The target is a translation initiation inhibitor from Alphaproteobacteria.

Target sequence: MTRTVITPPEFAGWLNQAKVPLSLVVKHGNTVYVSGIPPVIPNSNELRTDSIAGQVTQVLDNIALCLEAAGSDLSKVLKCTIFAVNAAHFAAINEVYRTYFPTDPPARTFCTVASWPAPFDVEIECIAAC

Starting nanobody (VHH), numbered sequentially: QVQLQESGGGLVQAGGSLRLSCAASGSISSKGLWTWYRQAPGKQREWVATMTSSGTTYYASSVEGRFTLSRDNAKNTVYLQMNSLKPEDTAVYYCNLLNDYKKYWGQGTQVTVSS

Predicted starting complex, target first:
């Protein structure tokens, strides 16, 4: 099987400016890999950095857009990894996150990190079927 | 099918109050996530407030302390009480519902705050 790189148009400008060696979406066989994505506002270079709830909402909406570009959706997510700068955000992240996965939520890791090169507090990556 | 209808927008003087409503028609789960966004002319759509399925509320720092989100589950309606309004609150306000993996949007309601 040949892997396919997908660049959702809503994030192309941001990716070009970031110059980071990553593909936002990689599809191989029946599996989609979505790179960790910060709370970037679609069709812009701006990040949502206000409330953790707003950031998680933006991150998960961004994931939904990435999955759609690959012919998948949130109901097909197999694994999420959540990175946060502070464990104190755990409850607020869960309050928003649980609504995105109303039944049989995916496998999950929650992990804290020290910092990011930009001023956001949460990033999520996922693996999905398609 | 879920459809959202915003209402309650209008023209108000600075320091005044408005209450926005967003009513969902159709079948929805009590576990939905309700979010208000706003968009001023020439600006990106801005997150304003979220009510989680458990009823917990979160607010953007620009509105915290002035806006209050509440809901009436029997009517499938959320309310955004906007107090101490400022000219920078002028925008079209959009309601969004995430329910059962699907996002639904209203058509928006205009709020104009004159100085």
């Amino acid at each position: 099987m040949t892997r396919t790189v997908i660049t959702p148009p809503e994030f192309a400008g941001w990716l070009n400016q970031a110059k980071v060696p990553l593909s936002l979406v990689v599809k191989h066989g029946n599996t989609v890999y979505v790179s960790g994505i910060p709370p970037v506002i679609p069709n812009s270079n701006e990040l949502r950095t206000d409330s953790i709830a707003g950031q998680v909402t933006q991150v998960l909406d961004n994931i939904a857009l990435c999955l759609e570009a690959a012919g998948s959706d949130l109901s097909k997510v197999l694994k999420c990894t959540i990175f946060a700068v502070n464990a104190a955000h755990f409850a607020a992240i869960n309050e928003v996150y649980r609504t995105y996965f109303p039944t049989d939520p995916p496998a999950r890791t929650f992990c804290t990190v020290a910092s990011w090169p930009a001023p956001f507090d949460v990033e999520i990556e996922c693996i999905a079927a398609c | 099918q879920v459809q959202l209808q915003e209402s309650g927008g209008g023209l108000v003087q600075a320091g005044g109050s408005l209450r926005l409503s967003c009513a969902a028609s159709g079948s929805i789960s009590s576990k939905g996530l309700w979010t208000w966004y706003r968009q001023a002319p020439g600006k990106q759509r801005e997150w304003v407030a979220t009510m989680t399925s458990s009823g917990t509320t979160y607010y953007a720092s620009s509105v915290e302390g002035r806006f209050t989100l509440s809901r009436d589950n029997a009517k499938n309606t959320v309310y955004l009480q906007m107090n101490s309004l400022k000219p920078e609150d002028t925008a079209v306000y959009y309601c969004n519902l995430l329910n059962d993996y699907k996002k639904y949007w209203g058509q928006g309601t205009q709020v104009t705050v004159s100085s």

All structures and outcomes here are computed, and none rests on a binding measurement.

## Candidate 1: T56Y

Binder T56, in CDR2, only grazes target E95 and is changed to tyrosine. Predicted affinity is much lower than for the starting design, which remains the working design. No reliable binding pose emerges, perhaps because the ring is too large for this spot.

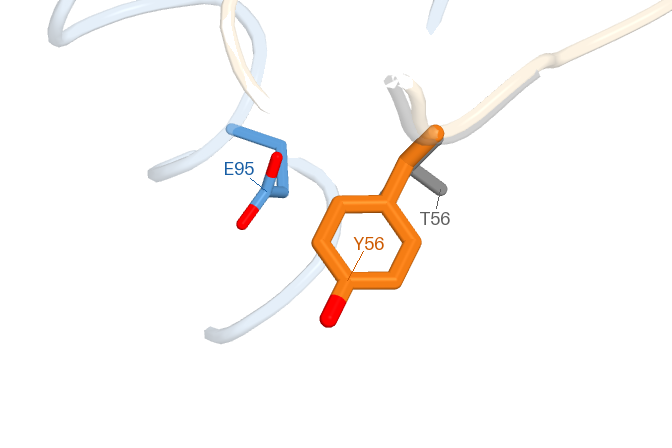
T56Y overlaid on the earlier pose near target E95, with the old side chain gray, the new one orange and target residues blue. The close-ups each come from a single predicted structure, whose polar contacts are dashed; the text counts only contacts that most of the models share.

## Candidate 2: T56V

The same threonine beside target E95 becomes valine. Predicted affinity is higher, and this becomes the working design. V56 packs against E95, although binder Q44 loses contact with target I41. Swapping a hydroxyl for a methyl preserves the shape and probably suits the nonpolar stem of the glutamate.

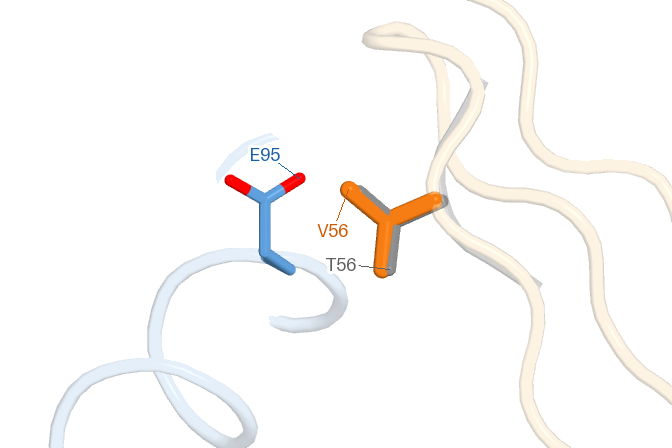
T56V beside target E95.

## Candidate 3: G32Y

Tyrosine replaces binder G32, a CDR1 residue in marginal contact with target T99. The candidate has much lower predicted affinity and is set aside. Its placement on the target is uncertain, and the faint original contact does not explain why.

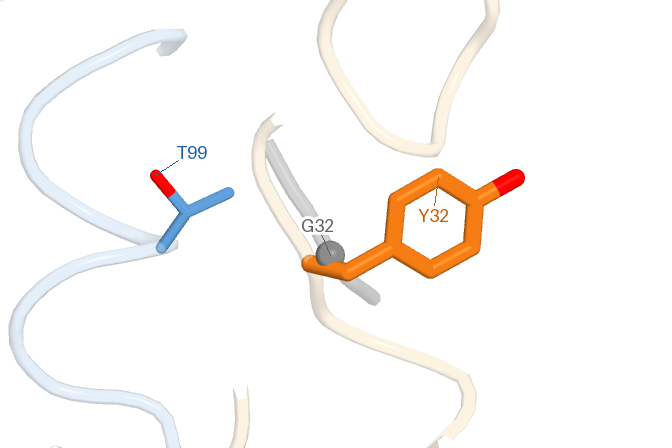
G32Y near target T99.

## Candidate 4: S54Y

Binder S54, in CDR2, hydrogen-bonds to target E95 and is replaced by tyrosine. Predicted affinity falls far below that of the working design. There is no dependable pose; tyrosine keeps a hydroxyl, but probably holds it too far out to reproduce the bond.

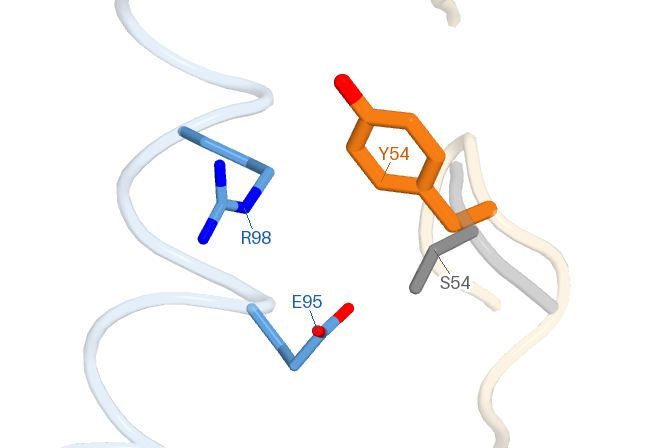
S54Y with target E95 and R98.

## Candidate 5: G32N and L98H

Binder G32, which brushes target T99, becomes asparagine, while L98, a CDR3 residue resting on target T99 and Y100, becomes histidine. The pair gives much lower predicted affinity and is dropped. No convincing complex forms. Histidine may pack less well than leucine, but the effects of the substitutions cannot be separated.

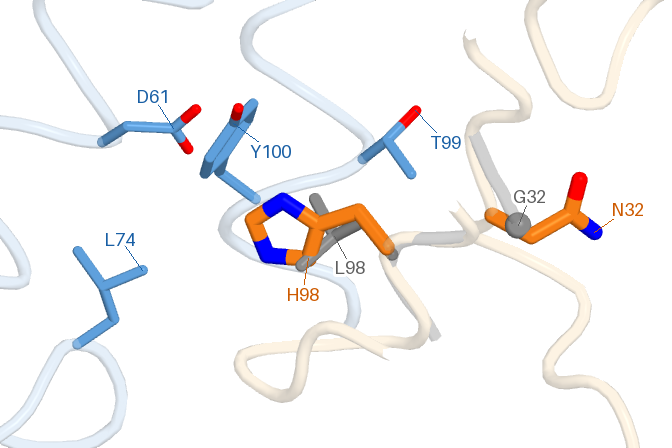
L98H and G32N overlaid on the earlier pose, with target D61, L74, T99 and Y100.

## Candidate 6: S54F

Phenylalanine takes the place of binder S54, the hydrogen-bond partner of target E95. Predicted affinity is much lower, so serine stays. The pose is unresolved, plausibly because a bulky ring with no donor cannot satisfy the carboxylate.

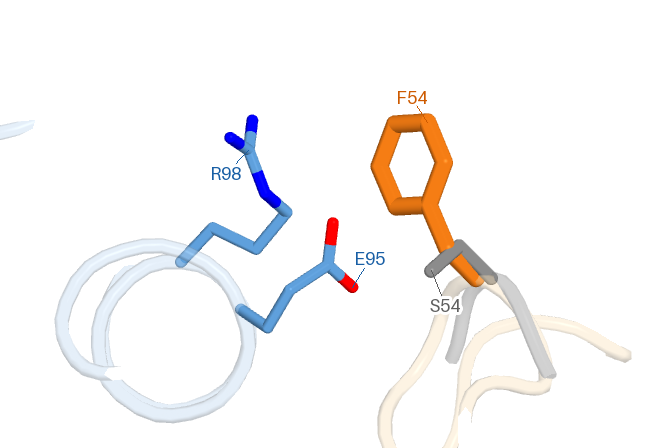
S54F overlaid on the earlier pose, with target E95 and R98.

## Candidate 7: T52Y

Binder T52, in CDR2, both packs against target E95 and hydrogen-bonds to it; here it becomes tyrosine. Predicted affinity drops steeply, and the substitution is discarded. With no trustworthy pose, the likely reading is that the ring crowds a space where threonine fits.

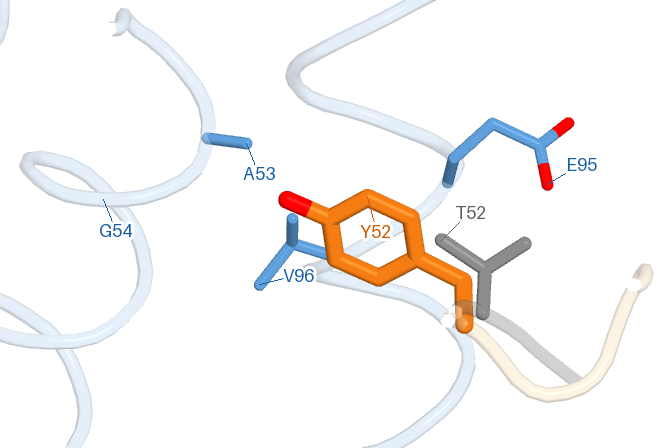
T52Y among target A53, G54, E95 and V96.

## Candidate 8: L33M and N99Q

Binder L33, in CDR1, lies against target V96, T99 and Y100 and becomes methionine. Binder N99, in CDR3, has no persistent target contact and becomes glutamine. Predicted affinity is higher, and both substitutions join V56 in the working design.

M33 touches the same residues as leucine, Q99 makes no lasting contact, and binder Q44 regains target I41. Flexible methionine may fit this largely nonpolar helical patch better, but neither substitution is tested alone.

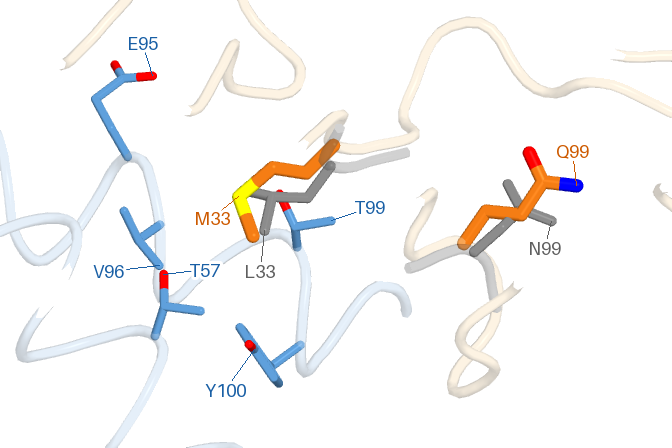
L33M and N99Q, with target T57, E95, V96, T99 and Y100.

## Candidate 9: S30D

Aspartate replaces binder S30, a CDR1 residue with no stable target contact. Predicted affinity is essentially unchanged, and the working design keeps serine. D30 also finds no partner, so its charge probably faces solvent.

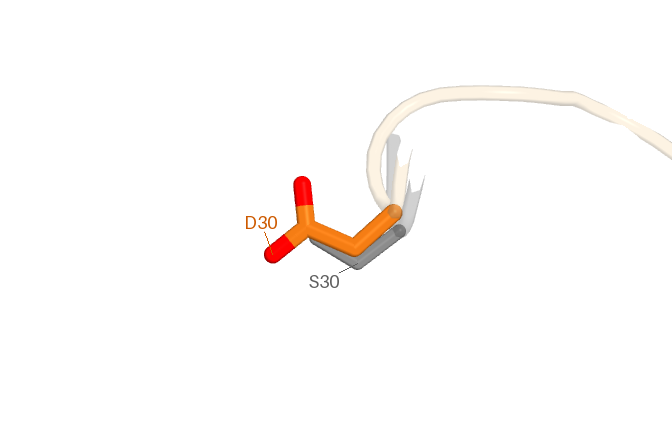
S30D, with no target residue close enough to draw.

## Candidate 10: Y58R

Binder Y58, in CDR2, packs against target A53, A92 and E95 and is changed to arginine. The result is much lower predicted affinity, so tyrosine is retained. The binder has no well-defined pose. Arginine could in principle pair with E95, but the alanines probably favor a flat ring over a charge.

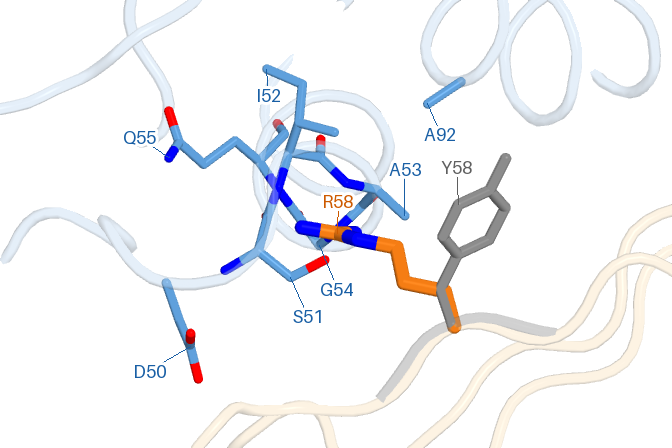
Y58R overlaid on the earlier pose, with the target stretch D50 to Q55 and A92.

## Candidate 11: S54D

Binder S54, hydrogen-bonded to target E95, now becomes aspartate. Predicted affinity is far lower, and the candidate is dropped. The nanobody adopts a different pose, in which D54 forms a salt bridge with target R48, packs against T57 and sits near the like-charged D50. Repulsion from E95 probably disfavors the original arrangement, and the new salt bridge does not appear to compensate.

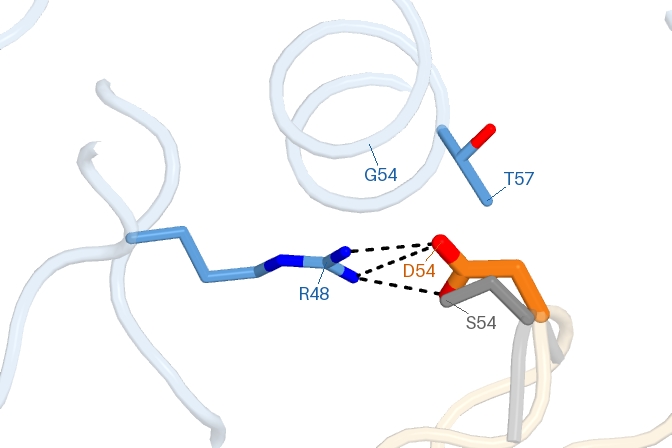
S54D with the old binder overlaid on the new pose, near target R48, G54 and T57.

## Candidate 12: S54M

Methionine is substituted for binder S54, the serine bonded to target E95. The working design stands, as predicted affinity is much lower. No credible pose is found. Aromatic, acidic and flexible nonpolar replacements have all fared poorly, suggesting that the position needs a short hydrogen-bond donor.

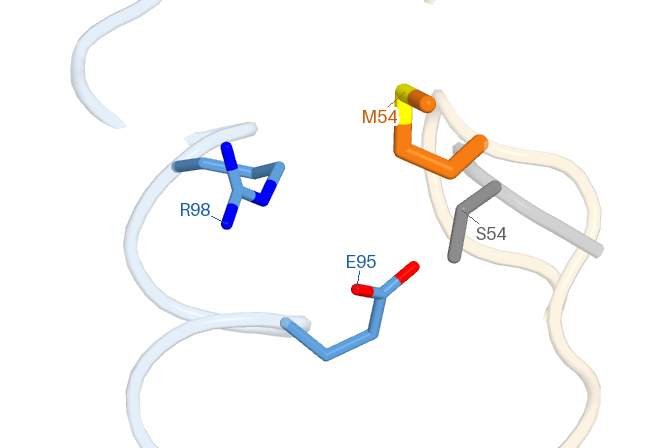
S54M with target E95 and R98.

## Candidate 13: M33L and K103T

Binder M33, against target V96, T99 and Y100, reverts to leucine. Binder K103, in CDR3, packs against target D61 and forms a salt bridge with it; it becomes threonine. Together they give much lower predicted affinity, and neither is kept. The pose is uncertain. Earlier designs accommodate L33, which makes the missing salt bridge the likelier cause, though K103T is not isolated.

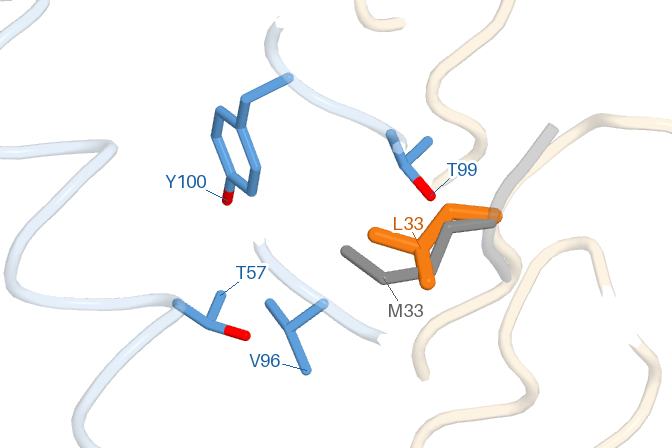
M33L overlaid on the earlier pose, with target T57, V96, T99 and Y100.

## Candidate 14: M33W

Tryptophan replaces binder M33 on the patch formed by target V96, T99 and Y100. Predicted affinity declines sharply, so methionine stays. No reliable complex results. The site accepts leucine and methionine, but the rigid indole is probably too large.

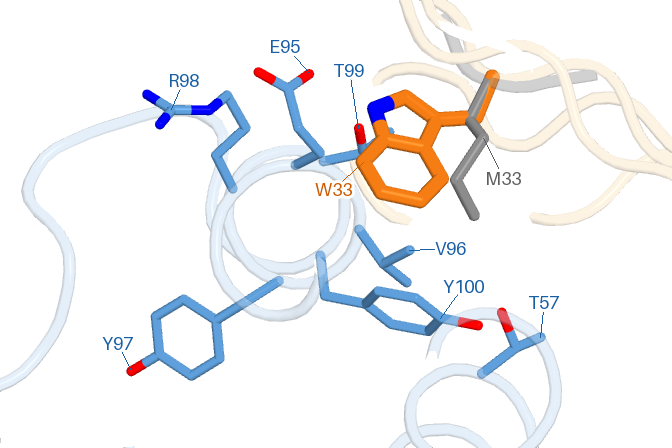
M33W overlaid on the earlier pose, with target T57 and the stretch E95 to Y100.

## Candidate 15: G32Y

Binder G32, still just brushing target T99, again becomes tyrosine, this time with M33 and Q99 present. Predicted affinity is higher, and the candidate becomes the working design.

Y32 itself hardly touches T99, but neighboring binder K31 now packs against target P102 and hydrogen-bonds to its backbone. Replacing glycine may reshape or stiffen CDR1 so that K31 can reach. The opposite outcome in candidate 3 suggests a dependence on M33, Q99 or both, which the contacts do not explain.

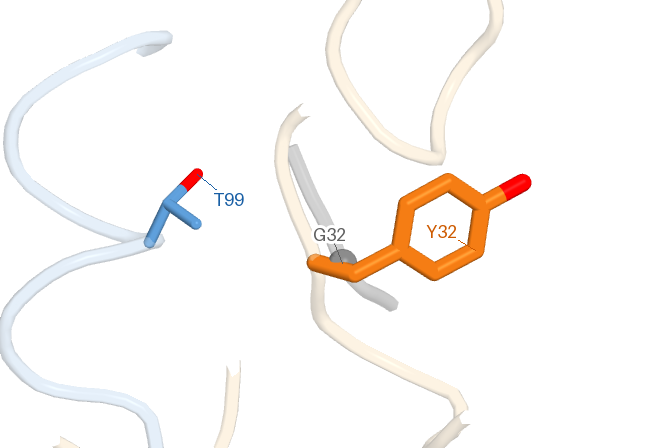
G32Y near target T99.

## Candidate 16: L98R

Binder L98, packed against target T99 and Y100, is changed to arginine. Predicted affinity is much lower, leaving the working design as it is. The binder cannot be placed with confidence. A charge probably suits this leucine's packing site poorly, consistent with the result for the pair containing L98H.

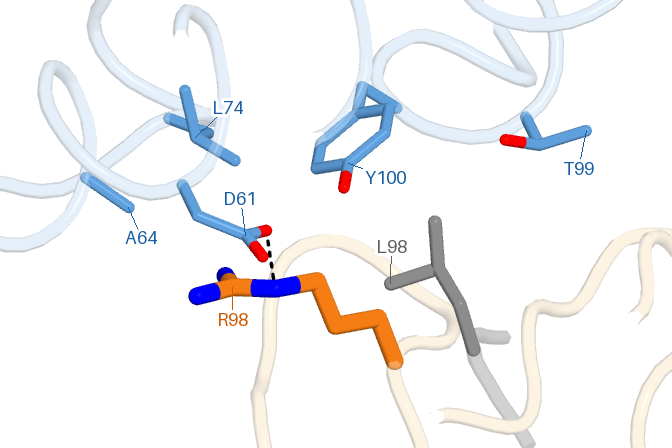
L98R with target D61, A64, L74, T99 and Y100.

## Final design

Candidate 15 is the best overall, carrying G32Y, L33M, T56V and N99Q. Its predicted affinity is much higher than that of the start, and its interface is modelled with confidence.

Final sequence: QVQLQESGGGLVQAGGSLRLSCAASGSISSKYMWTWYRQAPGKQREWVATMTSSGVTYYASSVEGRFTLSRDNAKNTVYLQMNSLKPEDTAVYYCNLLQDYKKYWGQGTQVTVSS

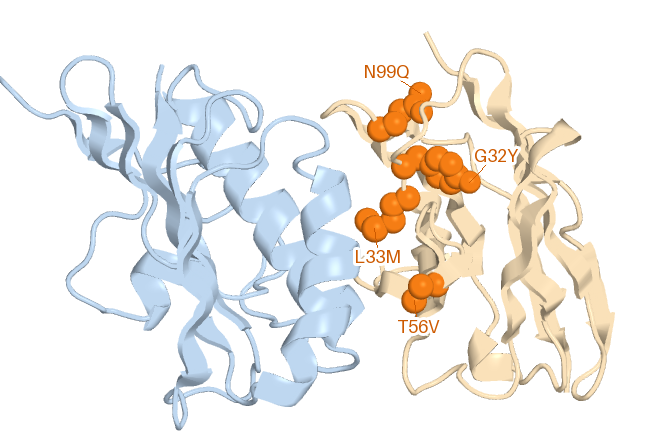
The final complex, with the target pale blue, the binder pale orange and side chains that differ from the start as orange spheres.

## What the target favors

Around target E95, the predictions favor compact CDR2 side chains: hydroxyl donors at binder 52 and 54 and valine at 56, with the ring of Y58 covering target A53 and A92. The helical patch around target V96, T99 and Y100 suits medium-sized nonpolar residues, here binder M33 and L98. Target D61 appears to want a positive partner, supplied by binder K103, which also hydrogen-bonds to target Y100 in the final model. Tyrosine at binder 32 is favored only in the design containing M33 and Q99, where K31 reaches target P102.

Other contacts persist but are not tested by substitution. Binder Y101 packs against target L74, S75 and P102 and bonds to the T103 backbone. In the framework, W47 covers target R48, S51, A53 and G54, and Q44 meets I41.

The predictions argue against aromatic rings at binder 33, 52, 54 and 56, aspartate or methionine at 54, and arginine at 58 or 98. An added charge away from the interface, as at binder 30, brings no predicted gain.